Interviewer: The target is a putative Niemann-Pick type C2 protein from sand flies (Phlebotominae), and the starting design is a 64-residue minibinder.

Target sequence: MKMFLKVAQFILVFSISLNLSAAELVRFQECEEKSELACQIHAVRINPCPESSSDLPCKIKRGRSASIEFDYSTDFRATELDSRVYWNNEGVDLPLIGVDTNGCNIVSCPIEAHVNNTYTWTLNVSKKFPIRTFDIKMKVKNEDENFCCFLTKIRLTK

Starting design: QSPTEQIKDQLEEMKEALPFLKAQMEEEAAGASKAERAQLEKDYNDIKGEYEDKMKEYKAMLAQ

Predicted complex (target, then binder):
């Protein structure tokens, strides 16, 4: 009895640690702009996001980082990927500074049409940003101006 | 909301954000190589230029 209890206790602690490091599914919405050949966003995940089960925006402390990833498939091929991230509020897109805009440094190019892929990116936030909720717009564009694009909310905190 | 008022609100958001974006550029640049710093400064100046261009368009709309 005591030996089985100790083994179960180790397994539980290990499982909890693995789960706490996992990216959490979040709500997202399509961008208003559309490309000629479409991209389907299947899921968006953010780590850390303890708020994911409550439908609230993920809280990201200023001066910290979060991983943002998304699952997608495209109706287009891409040999080049231009990756842009924006702070969006009330229709104003303000480019995030310090983002590597070459998406082929993040995924293996070329990407092929009708193939499921995952794109993962790190959001770094200055301690000087305002404490408020922002839409983050993610846009990844190929050489022919076809793109994947979505918005998700985050809450910046102290 | 009219198109003119929509652009005015957008310009106010950009103006409020520029100091934060500049601070972020400076923080990223502090640990960066010379080439990386030059690119970060260019990225900020491009955003500032977009704001200035949009402001010129807004003023032109008001003059009509």
């Amino acid at each position: 009895m005591k030996m089985f209890l100790k083994v179960a206790q180790f397994i539980l602690v290990f499982s909890i640690s693995l789960n706490l490091s996992a990216a959490e599914l979040v709500r997202f919405q399509e961008c208003e702009e559309k490309s000629e050949l479409a991209c389907q966003i299947h899921a968006v995940r953010i780590n850390p996001c303890p708020e994911s089960s409550s439908d609230l925006p993920c809280k990201i402390k200023r001066g910290r980082s979060a991983s943002i990833e998304f699952d997608y498939s495209t109706d287009f091929r891409a040999t080049e990927l231009d990756s842009r991230v924006y702070w969006n509020n009330e229709g104003v897109d303000l480019p995030l500074i310090g983002v590597d805009t070459n998406g082929c440094n993040i995924v293996s190019c070329p990407i092929e049409a009708h193939v499921n892929n995952t794109y993962t990116w790190t959001l770094n936030v200055s301690k000087k940003f305002p404490i408020r909720t922002f839409d983050i717009k993610m846009k990844v564009k190929n050489e022919d101006e076809n793109f994947c694009c979505f918005l998700t909310k985050i809450r910046l905190t102290k | 909301q009219s198109p003119t008022e929509q652009i005015k609100d957008q310009l106010e958001e950009m103006k409020e954000a520029l100091p934060f974006l500049k601070a972020q550029m400076e923080e990223e640049a502090a640990g960066a190589s010379k080439a990386e710093r030059a690119q970060l400064e260019k990225d900020y100046n491009d955003i500032k230029g977009e704001y200035e261009d949009k402001m010129k368009e807004y003023k032109a709309m008001l003059a009509q």

How does the binder sit?

Designer: It lies mostly against target loops. On helix 1, Gln10 and Met14 touch the target's Val92, with Met14 also reaching Leu94, while Glu13 hydrogen-bonds to target Asn89 and forms a salt bridge with Arg132. Further along, binder Phe20, Ala23, Gln24 and Glu27 meet the target stretch from Asn124 to Pro130. Binder Met25 gathers around target Ile97 with Tyr44 and Ile47 of helix 2. These structures and every effect on binding we discuss are computed predictions, not measurements.

Interviewer: Suppose E27H were present. Would the design become a poorer binder?

Designer: Yes, it is predicted to be poorer. Binder Glu27 rests against target Ser126 and hydrogen-bonds to it. Histidine may be unable to match that geometry, though the variant has no reliable placement to show it.

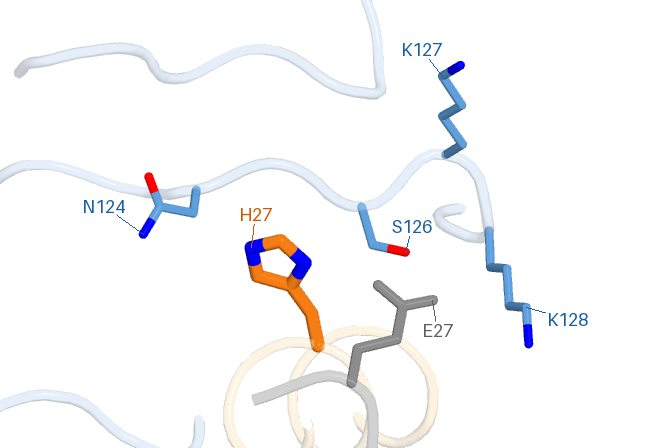
E27H near target Asn124, Ser126, Lys127 and Lys128, with the old side chain gray, the new one orange and target residues blue. Throughout, dashed lines are the polar contacts of just the one model drawn; only those that persist from model to model count as bonds in the text.

Interviewer: How does E13D look for binding?

Designer: Poor; predicted binding deteriorates. Aspartate keeps the charge but is one carbon shorter, so it may fall short of target Asn89 and Arg132. The new contacts are uncertain, but the result suggests that charge alone is not enough.

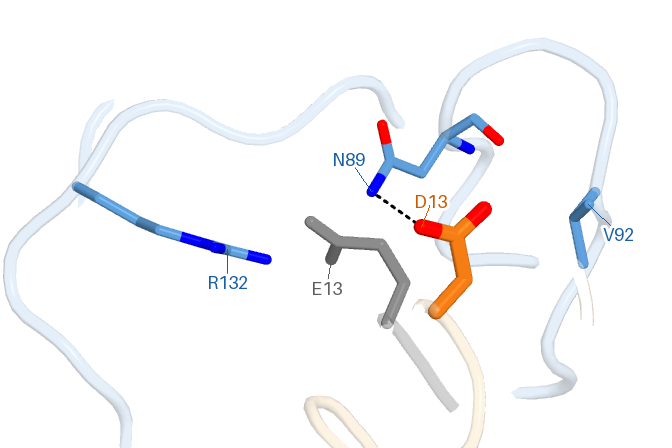
E13D with target Asn89, Val92 and Arg132.

Interviewer: How does M14F alter the way the binder recognises the target?

Designer: Recognition worsens in the prediction. Binder Met14 lays a flexible chain against target Val92 and Leu94. Phenylalanine is also hydrophobic, but its rigid ring may fit that surface less well. There is no dependable structure to check this against.

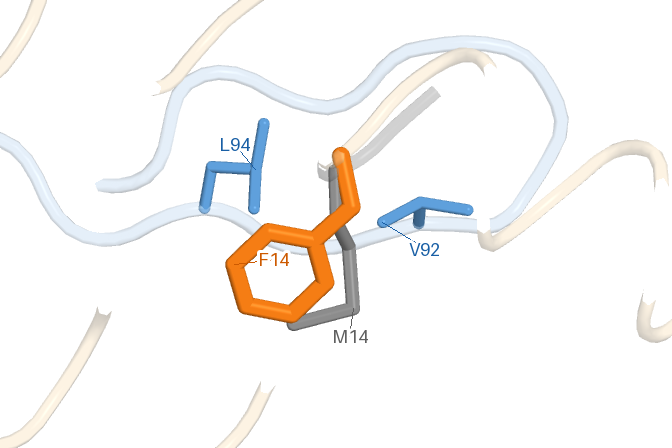
M14F beside target Val92 and Leu94.

Interviewer: If the A23K variant were made, would it lose grip on the target?

Designer: Yes, its grip is expected to loosen. The binder's small Ala23 sits against target Lys128, so a long, positive side chain could bring both crowding and repulsion, although its position is unresolved. The starting design remains the current lead.

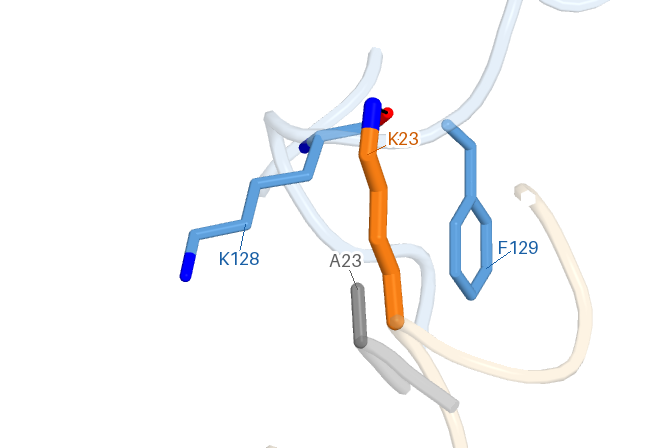
A23K with target Lys128 and Phe129.

Interviewer: Might the L21Y variant be expected to bind more poorly?

Designer: No; it is predicted to bind better. Binder Leu21 only grazes target Leu94, Pro95, Ile97 and Phe129. Tyrosine settles against Leu94, Pro95 and Phe129 and hydrogen-bonds to the Pro95 backbone, so it appears to fill a hydrophobic space while finding a polar partner.

Elsewhere, binder Asp43 gains contact with target Ile97, while binder Met14, Gln24 and Met25 lose their packing against target Leu94, Phe129 and Ile97, respectively. L21Y is carried forward into the current lead.

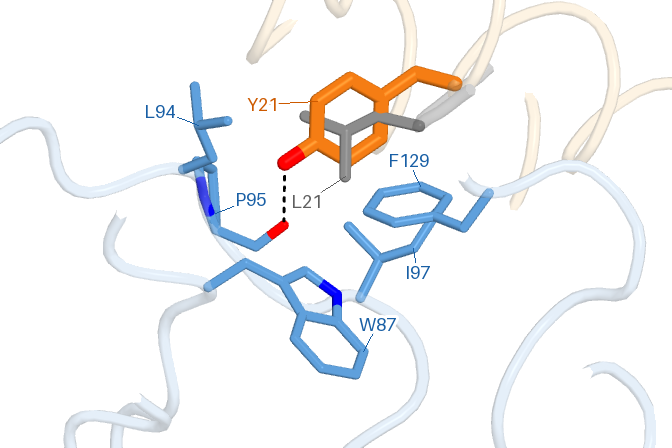
L21Y among target Trp87, Leu94, Pro95, Ile97 and Phe129.

Interviewer: Tell me plainly whether F20M helps or harms binding.

Designer: It harms predicted binding badly. In the current lead, binder Phe20 lies against target Phe129 and Pro130. Aromatic rings pair well with both kinds of side chain, and methionine probably cannot replace that flat face. How the variant sits is unclear.

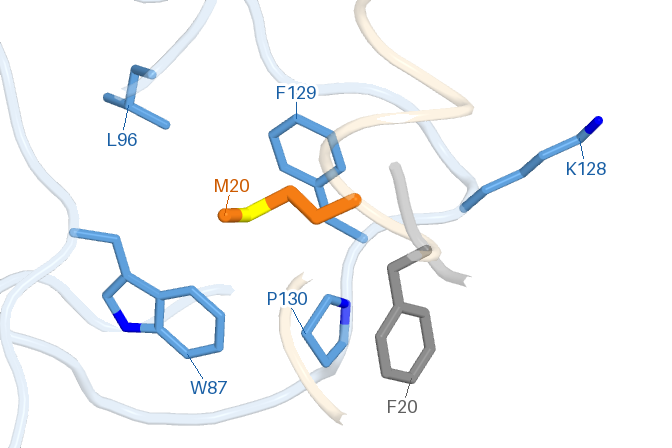
F20M with target Trp87, Leu96, Lys128, Phe129 and Pro130.

Interviewer: Suppose E16Y were present. Would this be a poorer binder?

Designer: Yes, a far poorer one by this prediction. Binder Glu16 has no consistent contact with the target, and the tyrosine variant cannot be placed with confidence, so the contacts do not explain the drop.

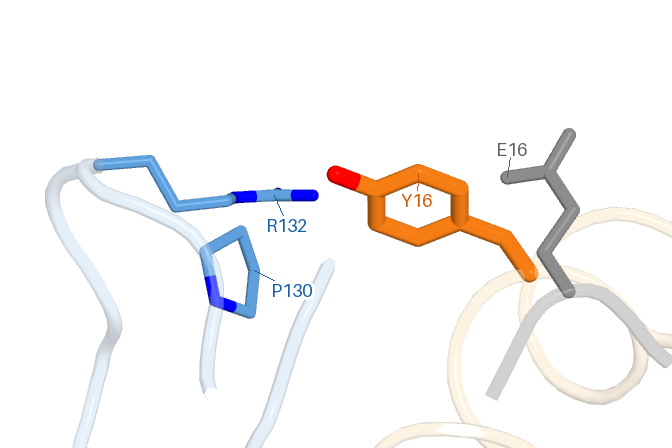
E16Y near target Pro130 and Arg132.

Interviewer: How does Q24M look for binding?

Designer: Very poor; modelled binding deteriorates sharply. Binder Gln24 now rests against target Ile97 and Ser126, one greasy and one polar. Methionine is similar in size but lacks the amide, which may be needed in this mixed setting. Its own contacts remain uncertain.

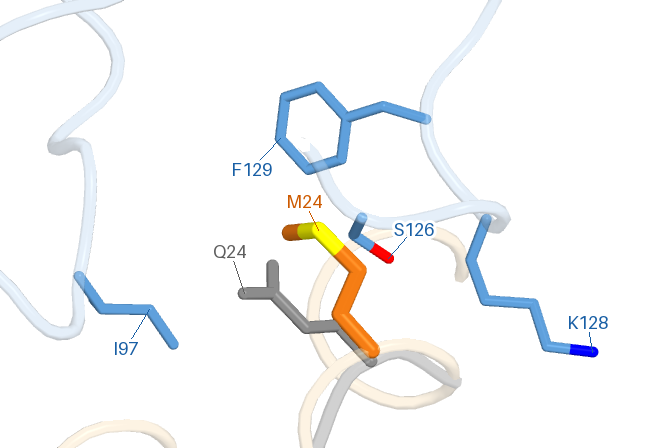
Q24M laid onto the earlier design's pose, with target Ile97, Ser126, Lys128 and Phe129.

Interviewer: How does D43T alter recognition of the target?

Designer: Predicted recognition worsens. Binder Asp43, on helix 2, touches target Ile97. Threonine might seem a reasonable neighbour for isoleucine, but no trustworthy arrangement emerges, and the old contact offers no clear reason for the loss.

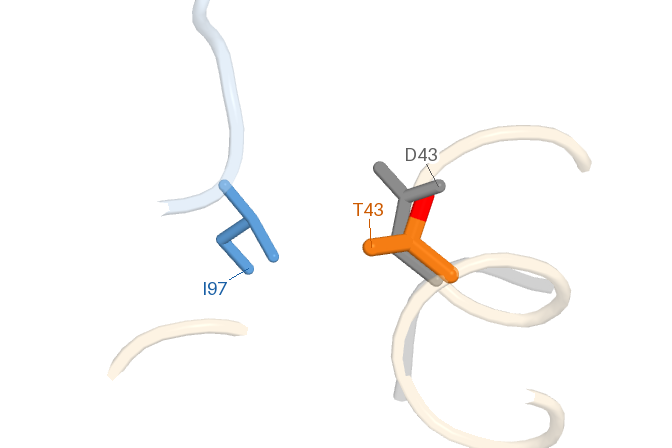
D43T laid onto the earlier design's pose, beside target Ile97.

Interviewer: If the Y21K variant were made, would it lose grip?

Designer: Yes, its computed grip loosens greatly. Binder Tyr21 contacts target Leu94, Pro95 and Phe129 and bonds to the Pro95 backbone. Lysine's placement is uncertain, but it removes the ring and presumably brings a charge into hydrophobic surroundings.

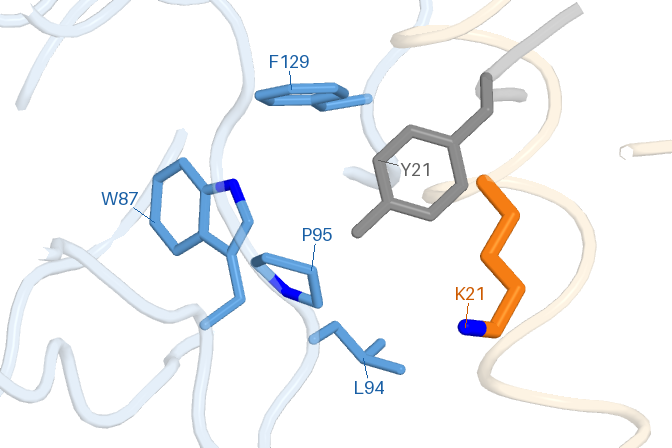
Y21K among target Trp87, Leu94, Pro95 and Phe129.

Interviewer: Plainly, does F20I help or harm?

Designer: It harms predicted binding severely, leaving no convincing bound arrangement. Isoleucine, like methionine, is hydrophobic but offers no ring to target Phe129 and Pro130. Together, the two rounds suggest that binder position 20 depends on phenylalanine's shape as well as its greasiness.

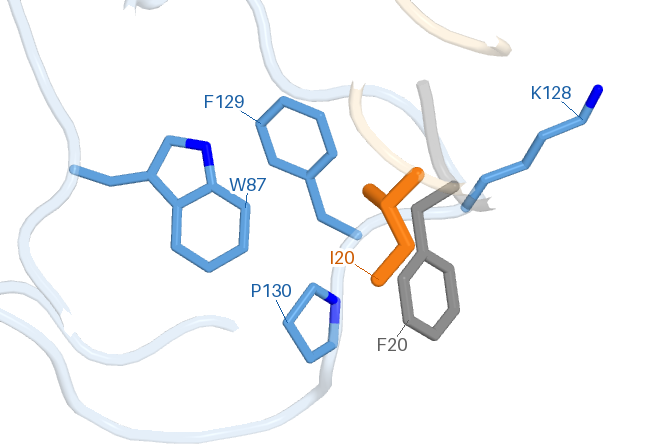
F20I with target Trp87, Lys128, Phe129 and Pro130.

Interviewer: Suppose D9E were present. Would the binder be poorer?

Designer: No, it is predicted to be about as good as before. Neither side chain at binder position 9 keeps a contact with the target, and the charge is unchanged. The current lead still carries L21Y alone.

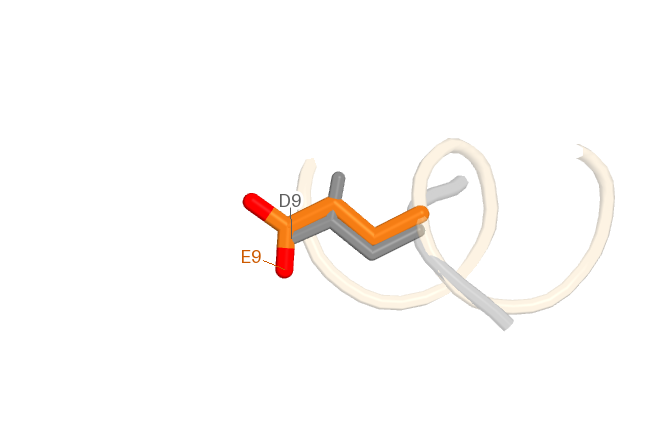
D9E, with no target residue close enough to be drawn.

Interviewer: How does E50M look for binding?

Designer: Promising: predicted binding improves. Binder Glu50 has no lasting target contact, whereas methionine reaches from helix 2 to target Pro95, plausibly extending the hydrophobic patch around binder Tyr21.

Binder Glu13 also gains packing against target Asn89, and binder Met14 against target Val92, although binder Asp9 now comes near the like charge of target Glu90. The current lead becomes L21Y+E50M.

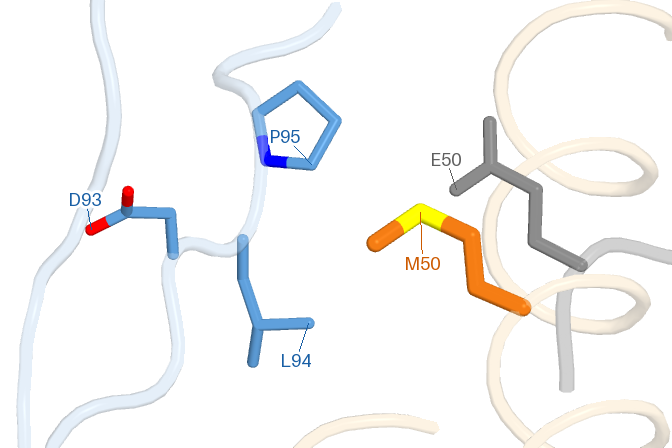
E50M near target Asp93, Leu94 and Pro95.

Interviewer: How does M55K alter recognition?

Designer: Recognition is essentially unchanged in the prediction. Neither methionine nor lysine at binder position 55 steadily engages the target, which probably explains why the added charge matters so little. The mutation is not kept.

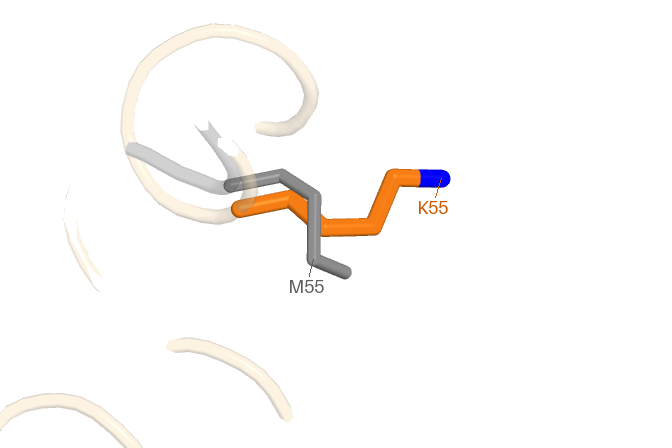
M55K, with no target residue near enough to appear.

Interviewer: If E16Y were made on the current lead, L21Y+E50M, would it lose grip?

Designer: No, its predicted grip tightens greatly. Here binder Glu16 just brushes target Arg132, while tyrosine lies against Trp87, Pro130 and Arg132, all good partners for an aromatic ring. Binder Glu13 trades its hydrogen bond to target Asn89 for one to Trp87, and gains packing against Trp87 and Glu90.

The same mutation is strongly unfavourable in the earlier round, and the only sequence difference is E50M. Perhaps binder Met50 steadies an arrangement that the tyrosine can use, though the contacts do not establish that. E16Y joins the current lead.

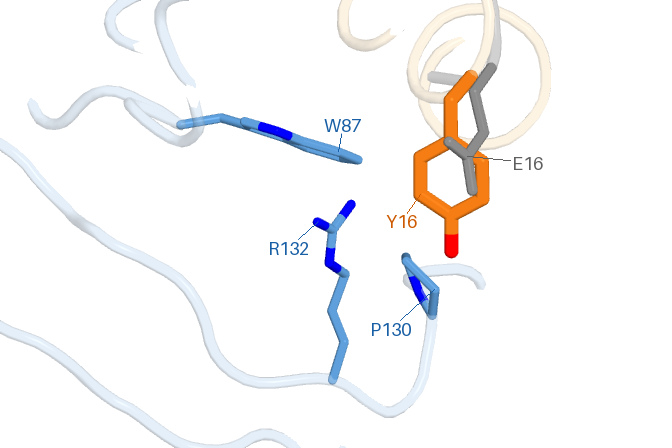
E16Y with target Trp87, Pro130 and Arg132.

Interviewer: Might the Y21W variant be expected to bind more poorly?

Designer: Yes, far poorer binding is expected. Binder Tyr21 now touches target Trp87, Leu94, Pro95, Ile97 and Phe129, and hydrogen-bonds to the backbones of Leu94 and Pro95. Tryptophan keeps much of this and reaches target Leu96, but loses the Pro95 packing and the Leu94 bond.

Binder Glu13 also parts from target Trp87 and Val92 while regaining its bond to Asn89, and binder Gln24 picks up target Val125 and the Asn124 backbone. The larger ring seems to shift the interface into a less favourable fit, and tyrosine stays.

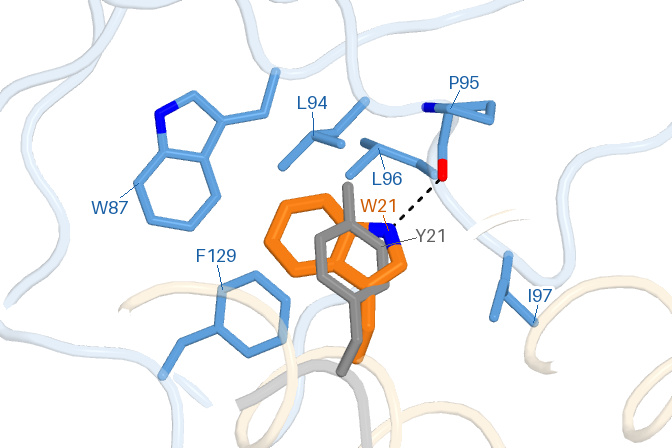
Y21W among target Trp87, Leu94, Pro95, Leu96, Ile97 and Phe129.

Interviewer: Which design comes out best overall?

Designer: E16Y+L21Y+E50M, which is predicted to bind far better than the start and has a confidently modelled interface.

Final design: QSPTEQIKDQLEEMKYALPFYKAQMEEEAAGASKAERAQLEKDYNDIKGMYEDKMKEYKAMLAQ

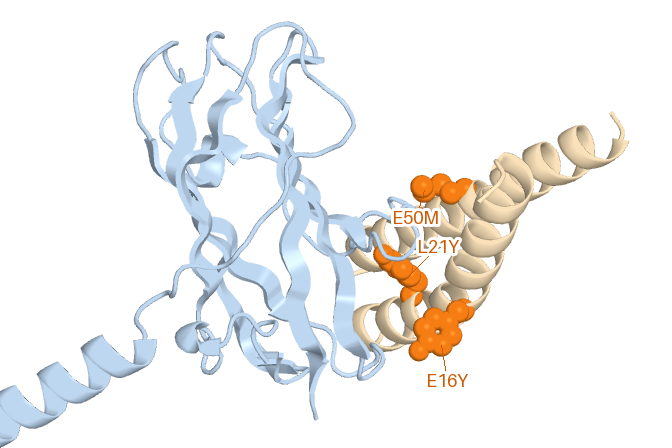
The whole final complex, with the target pale blue, the binder pale orange and the side chains changed by E16Y+L21Y+E50M as orange spheres.

Interviewer: What does this target want from a binder?

Designer: The predictions favor an aromatic cluster on helix 1. Binder Tyr21 fits among target Trp87, Leu94, Pro95, Ile97 and Phe129 while bonding to the loop backbone, and binder Phe20 covers target Phe129 and Pro130. Binder Tyr16 meets target Trp87, Pro130 and Arg132, but is favored only with Met50 present on helix 2, where that hydrophobic chain touches target Leu94 and Pro95.

Around this cluster, they favor glutamate's reach at binder position 13 for target Arg132, flexible methionine at 14, small alanine at 23 and glutamine's amide at 24. They also favor keeping binder Glu27, which ends up in a salt bridge with target Lys127, and binder Asp43 beside target Ile97.

They argue against removing the rings at binder positions 20 and 21, adding bulk at 14 or 21, shortening the acid at 13, or placing lysine next to target Lys128. They also support giving a rejected mutation another look once the rest of the interface has changed.